# Fitting a helical minibinder to an archaeal GTP-binding protein

Binding a protein surface means displacing its water. Nonpolar side chains repay that cost when their shapes fit, while buried polar groups need new hydrogen-bond partners. Here a 71-residue minibinder faces that problem on a GTP-binding protein from a Candidatus Lokiarchaeota archaeon.

The target, possibly one domain of the protein: MNIVGKKKYFFKVLVAGPPGAGKTSLLRRYIKDKFDESTIMTIGVDFFLKNLEINENLNCSLQLWDFGGQKQFEKLHETYVEGASGALILIDLTRVPSMEVVDKWMNIVRLEKHDLPVILLGSKSDLKDLIIVDEEFMRKVMDKYSINHYLKTSAKTGINVDKSFEVIAKEILQSKNLM

The starting design: MSEKEEIKERLLELLERLIKAINRLQQQPEPSEEVLEEIKEIADLLNEGFNDPNVDPEEIEEKVEEVEKKV

Predicted starting complex, target first:
Amino acid sequence: MNIVGKKKYFFKVLVAGPPGAGKTSLLRRYIKDKFDESTIMTIGVDFFLKNLEINENLNCSLQLWDFGGQKQFEKLHETYVEGASGALILIDLTRVPSMEVVDKWMNIVRLEKHDLPVILLGSKSDLKDLIIVDEEFMRKVMDKYSINHYLKTSAKTGINVDKSFEVIAKEILQSKNLM
Amino acid sequence: MSEKEEIKERLLELLERLIKAINRLQQQPEPSEEVLEEIKEIADLLNEGFNDPNVDPEEIEEKVEEVEKKV
Repeated sequence: MNIVGKKKYFFKVLVAGPPGAGKTSLLRRYIKDKFDESTIMTIGVDFFLKNLEINENLNCSLQLWDFGGQKQFEKLHETYVEGASGALILIDLTRVPSMEVVDKWMNIVRLEKHDLPVILLGSKSDLKDLIIVDEEFMRKVMDKYSINHYLKTSAKTGINVDKSFEVIAKEILQSKNLM
Repeated sequence: MSEKEEIKERLLELLERLIKAINRLQQQPEPSEEVLEEIKEIADLLNEGFNDPNVDPEEIEEKVEEVEKKV
């Protein structure tokens, strides 16, 4: 039962990026800190439900969709993105970056909505000696796709994990003039 | 095409229908927890079938149809 005056929104959020970029680890780290009993098991995609309090008058429920990398499910990507409110794009900081790979995932997540809110995540930031992706590449991605936020994350240490979901939720609310 | 490949192809069709049901559920202001749990059960059955196709797709389809009526 909702308290009078408190609003709750339901947003579908895509978690996308190449295999091995840490999508599943990011989600499991984020979910681990809260008791969410609505988790759906993996069948080519992980589906999670997570409640997030934005402020005293505003809550969000995020339906989180982790795109699996198995080829047998690729024909379903277009169906997976239907109705999405926003997306997180993960780039592994320890691997050679490719604009072609970023272009692929951006085209998928924005298939229905060309201005879908997206934030860019540089994953595995704890592996400092192995980081080879520089800030210039990330700025090129942000400029090309009009992305306003870039965060470096570590599922191992927890750095910016919660923040990533807070930022995308706020971007979605702002894009819909609800905040 | 082997019998197992035919079963997996059928399971992909059922998965797509389940995904569309989830998409419709998210449009509801207060999604039913009972329907979410039914979806989770179907997702588990589909995952088992993709890993070991000894499931009966018709039984899974019946569950999908029941969820589709509720969304």

Every structure and outcome below comes from computer prediction, not measurement. Each trial edits the best design so far, called the current lead. Target residues are marked as such, and all others belong to the binder.

## Helix 2 and the target's strands

True or false: K40I, in helix 2, binds about as well as the starting design? True, by prediction. Neither sequence settles into a reliable pose, so there are no contacts to explain what trading a charge for a branched hydrocarbon does here. The starting design remains the current lead.

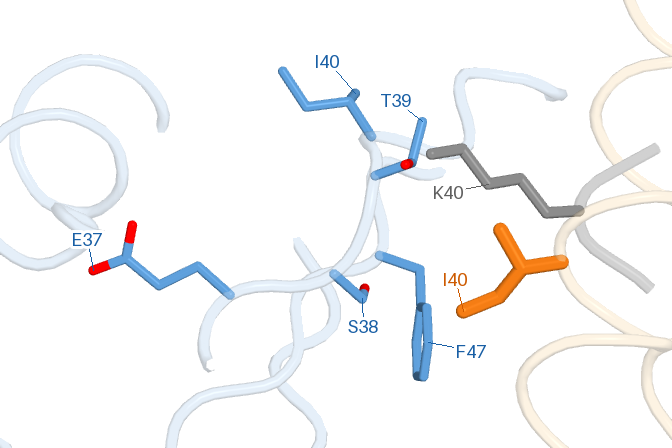
K40I near target E37, S38, T39, I40 and F47, with the old side chain gray, the new one orange and target residues blue. These views use one predicted model apiece and draw its polar contacts as dashes; a bond that most other predictions lack is treated as absent in the text.

What does L36M do to binding? The prediction is an improvement. A well-defined pose appears, with M36 of helix 2 resting against target M41 and F47. Methionine is longer and more flexible than leucine, which may help it fit this nonpolar strand surface. L36M is carried forward.

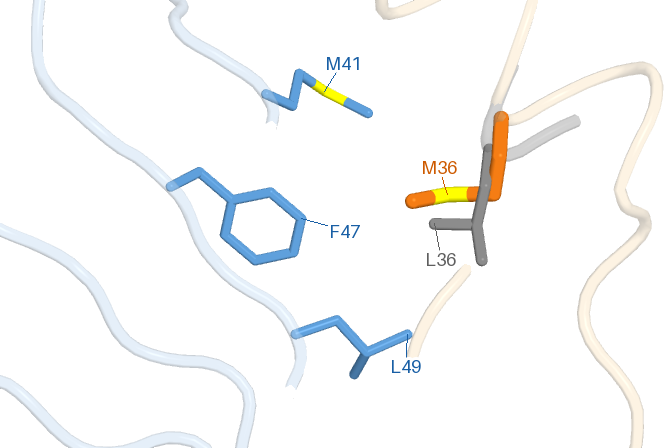
L36M beside target M41, F47 and L49.

If the binder carried K40R, would binding get stronger? No, it is predicted to stay about the same. K40 lies against target M41, whereas arginine keeps the positive charge but only grazes target L49. I39 also loses target M41, and A43 loses target I43. The contacts do not explain why these losses cost so little. The current lead stands.

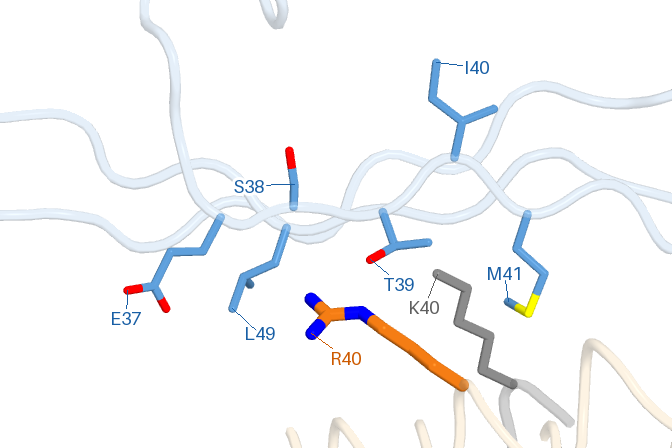
K40R with target E37 through M41 and L49.

## The helical faces around target W65 and T42

Were the binder to carry N23F, how would it fare? Likely worse than the current lead. N23, in helix 1, hydrogen-bonds to target K12. Phenylalanine cannot make that bond and only brushes target K12, E82 and G83. In this setting, it seems to give up a polar partner without gaining a snug fit, and the edit is dropped.

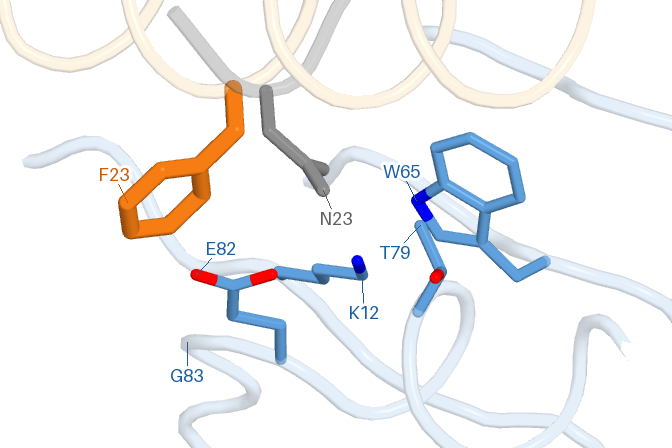
N23F near target K12, W65, T79, E82 and G83.

True or false: I19S+I22E+F50L binds about as well as the current lead? False; predicted binding is far worse, and no dependable pose remains. In the current lead, I19 touches target W65, T79 and Y80, I22 touches target F47 and W65, and F50, in helix 2, meets target F73. Putting a small polar group and a charge against aromatic rings plausibly undermines this core, although no edit is tested alone. None is kept.

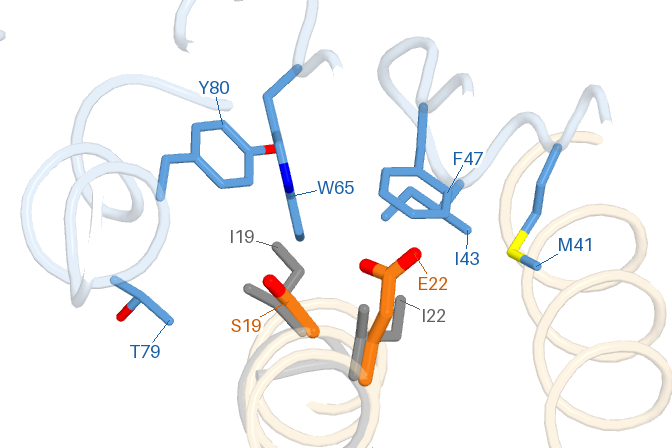
I19S and I22E, with the variant laid onto the earlier design's pose, near target M41, I43, F47, W65, T79 and Y80.

How does binding respond to E16Y+I19L+K20F? A large reduction is predicted, with the pose again uncertain. These helix 1 positions all touch target T79 in the current lead, where E16 also hydrogen-bonds to it and lies against target L76. Two new rings may crowd that target helix, and two charges disappear, but the blame cannot be divided among the edits. The set is discarded.

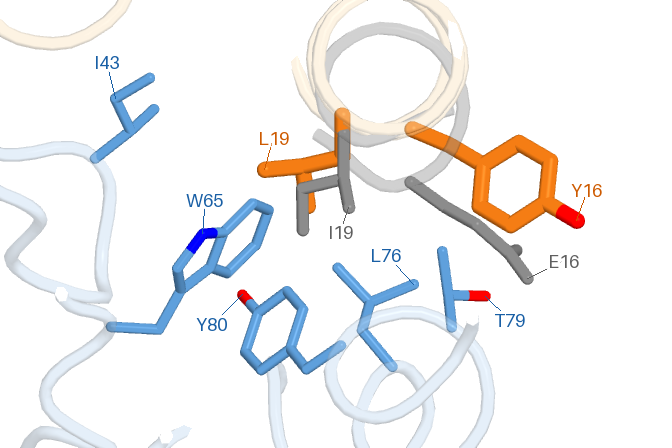
I19L and E16Y with target I43, W65, L76, T79 and Y80.

Would N23F+Q26G+K40R strengthen binding? Yes, the predicted gain is large. F23 gives up asparagine's hydrogen bond but now nestles against target K12, Q63, W65 and G83. Where Q26 leaned on target Q63, G26 bonds to it through the backbone, and Q27 adds another hydrogen bond. R40 leaves target M41 to touch target I40 and bond to the backbone of target E37 and T39.

The surroundings shift too. I19 gains target V45 and I22 gains target I40, while L15 and A43 lose target I43 and I39 loses target M41. Neither N23F nor K40R helps alone, so removing the side chain at 26 may let the binder settle where both become useful. Q26G is never tried alone, however, and the credit belongs to the combination. All three edits are carried forward.

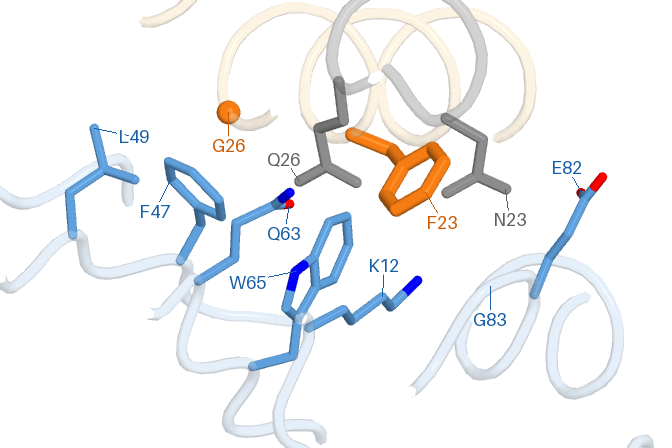
N23F and Q26G among target K12, F47, L49, Q63, W65, E82 and G83.

How would a binder with A43Q compare with the current lead? Likely worse. A43, in helix 2, sits against target T42. The longer, polar glutamine meets target M41 instead, and both I22 and I39 lose target I40. This suggests a space better suited to a small side chain, and alanine stays.

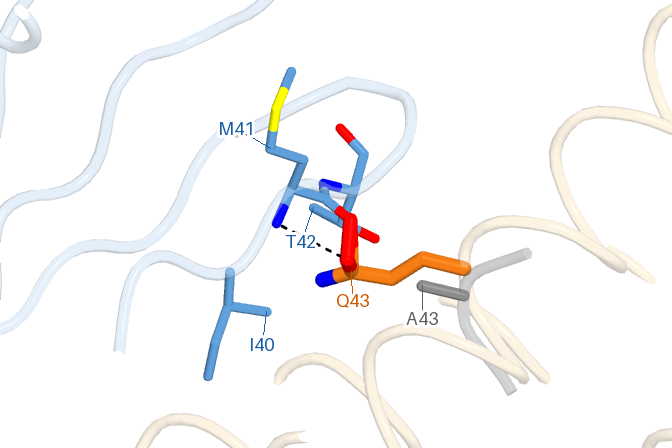
A43Q beside target I40, M41 and T42.

True or false: I19L alone leaves binding about unchanged? False; it is predicted to bind better. Leucine keeps target V45, W65 and T79 but lets go of target Y80, and the backbone hydrogen bond to target Q63 passes from G26 to F23. Leucine branches farther from the backbone and suits helices better than isoleucine, which may explain the gain. The result also casts suspicion on E16Y and K20F in the earlier set, though the background has since changed. I19L joins the current lead.

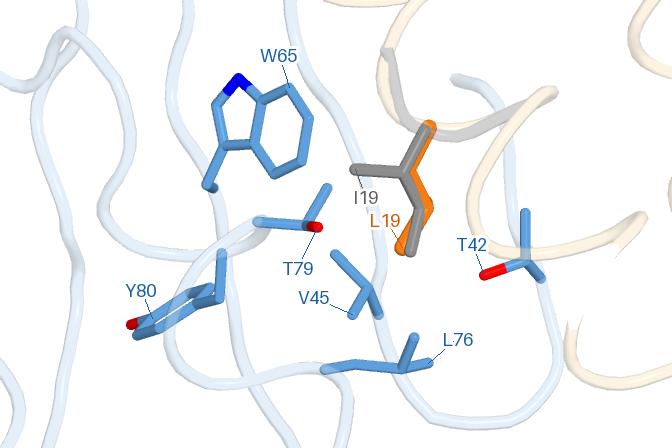
I19L among target T42, V45, W65, L76, T79 and Y80.

## The patch around target F73 and L76

What is the binding outcome of L12I? No meaningful shift is predicted. At this helix 1 position, isoleucine keeps target K75 and L76 but misses target F73, while I22 loses target W65. Either branched hydrocarbon seems adequate here, and L12 stays.

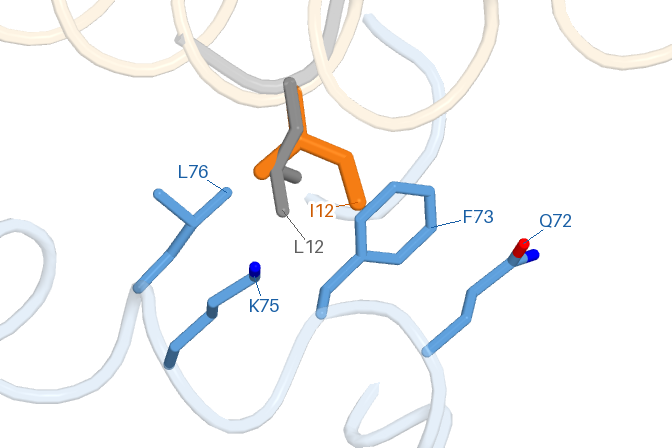
L12I near target Q72, F73, K75 and L76.

If the binder carried L15Y, would it hold on more tightly? No, it is predicted to weaken. L15, one turn along the helix, touches target T42, F73 and L76. Tyrosine exchanges target T42 for target I43 and hydrogen-bonds to the backbone of target G44 and V45. Meanwhile L12 loses target L76, I22 loses target I40, and R40 loses a bond to the backbone of target D36. The bulky ring may disturb more than its new bonds repay, and it is not kept.

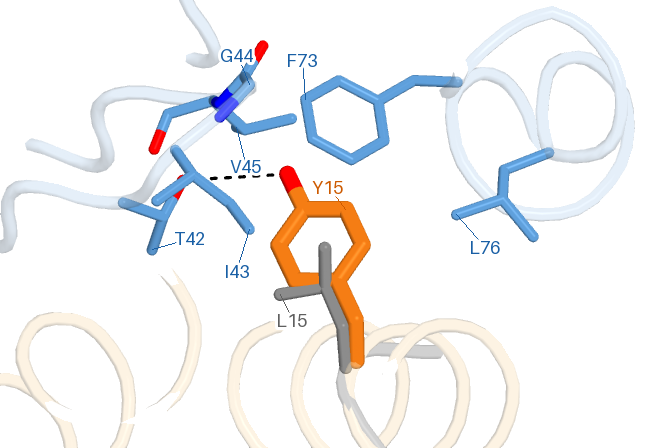
L15Y among target T42, I43, G44, V45, F73 and L76.

Were the binder to carry L15M, where would it stand? Likely on par with the current lead. Methionine retains target T42 and L76 and gives up target F73. A flexible nonpolar chain apparently fits where a rigid ring fits less well. L15 is retained.

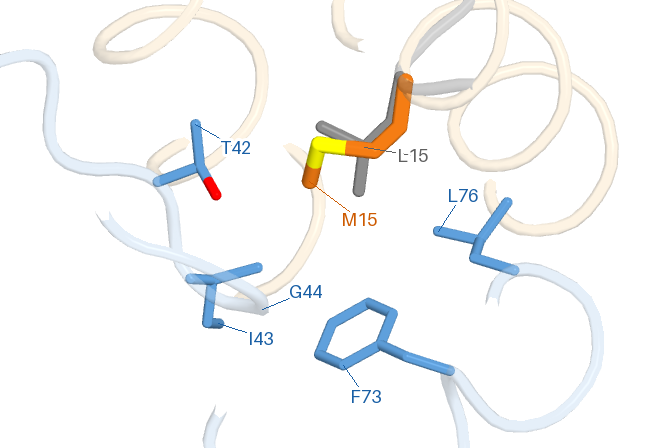
L15M with target T42, I43, G44, F73 and L76.

True or false: F50I and the current lead bind about equally? True, as modelled. F50 touches target I43 and F73, and the smaller isoleucine reaches only the first. L12 loses target L76, while K8 gains a hydrogen bond to target Q72, perhaps compensating. An aromatic ring appears optional here, but F50 stays.

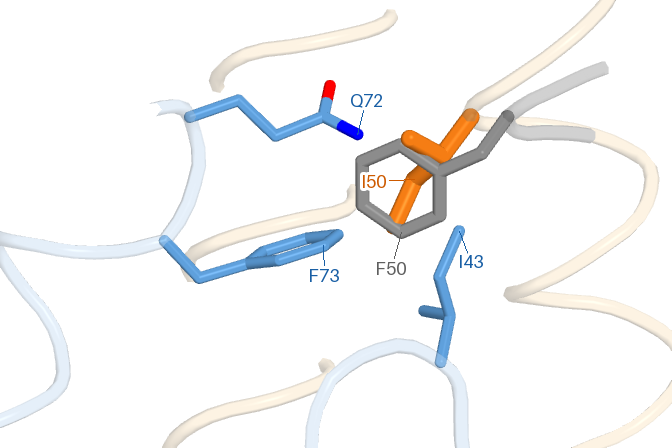
F50I near target I43, Q72 and F73.

## The strand surface and the flank at target T79

What effect does G26F have on binding? The prediction is a reduction. G26 only skims target F10, F47, L49, S61 and Q63. Phenylalanine presses against target I40, L49 and Q63, but I22 loses target W65, M36 loses target S38, and Q27 loses its bond to target Q63. Filling this space may push neighbours out of place, so glycine remains.

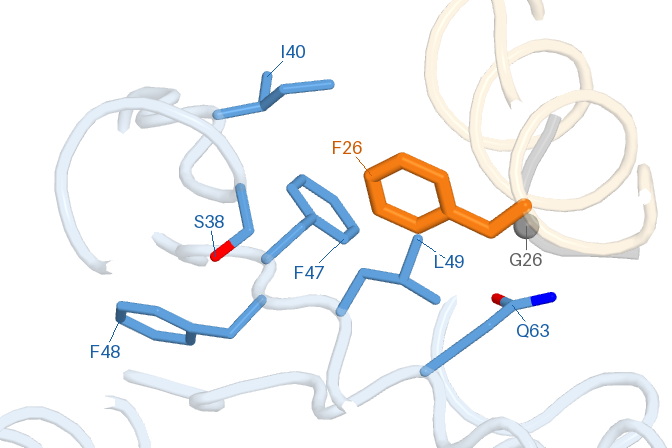
G26F among target S38, I40, F47, F48, L49 and Q63.

Would E16Q+E33N+M36G make binding stronger? No, it is predicted to be far weaker. Q16 preserves glutamate's contacts with target L76 and T79, including the hydrogen bond, and position 33 only grazes target E37 either way. G36, however, loses methionine's hold on target S38 and I40. I22 gains a backbone bond to target Q63 but loses target I40, while L15 loses target T42 and L19 loses target V45. M36G is the natural suspect, since glycine removes packing and can loosen a helix, but it is not isolated from the loss of two negative charges. The current lead stands.

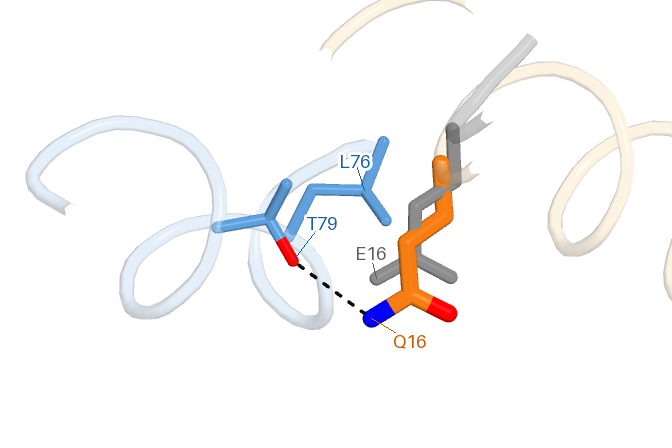
E16Q beside target L76 and T79.

## What this target wants from a binder

The best design carries I19L+N23F+Q26G+L36M+K40R and is predicted to bind far better than the start, with a confidently modelled interface.

Its sequence: MSEKEEIKERLLELLERLLKAIFRLGQQPEPSEEVMEEIREIADLLNEGFNDPNVDPEEIEEKVEEVEKKV

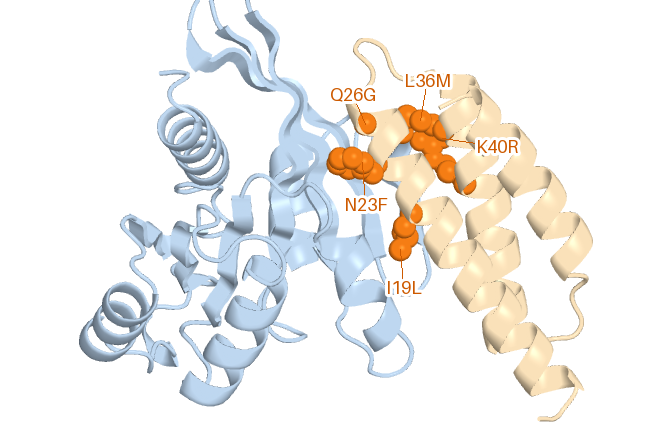
The final complex, with the target pale blue, the binder pale orange and side chains that differ from the start as orange spheres.

The predictions favor a nonpolar core on helix 1, with L19, I22 and F23 gathered around target W65. F23 is favored in company with G26 and R40, whose side chain bonds to the backbone of target D36, E37 and T39. On helix 2, they favor methionine at 36, beside target S38 and I40, and a small residue at 43. Positions 12, 15 and 50 cover the patch around target F73 and each tolerates a modest nonpolar swap. Hydrogen bonds from E16 to target T79, Q27 to target Q63 and N47 to the backbone of target I43 complete the polar fit.

The predictions disfavor rings at 15 and 26 and glutamine at 43. With less certainty, because those edits come in groups, they also disfavor polar residues at 19 and 22, rings at 16 and 20, and glycine at 36. A new contact is best judged by what happens to its neighbours.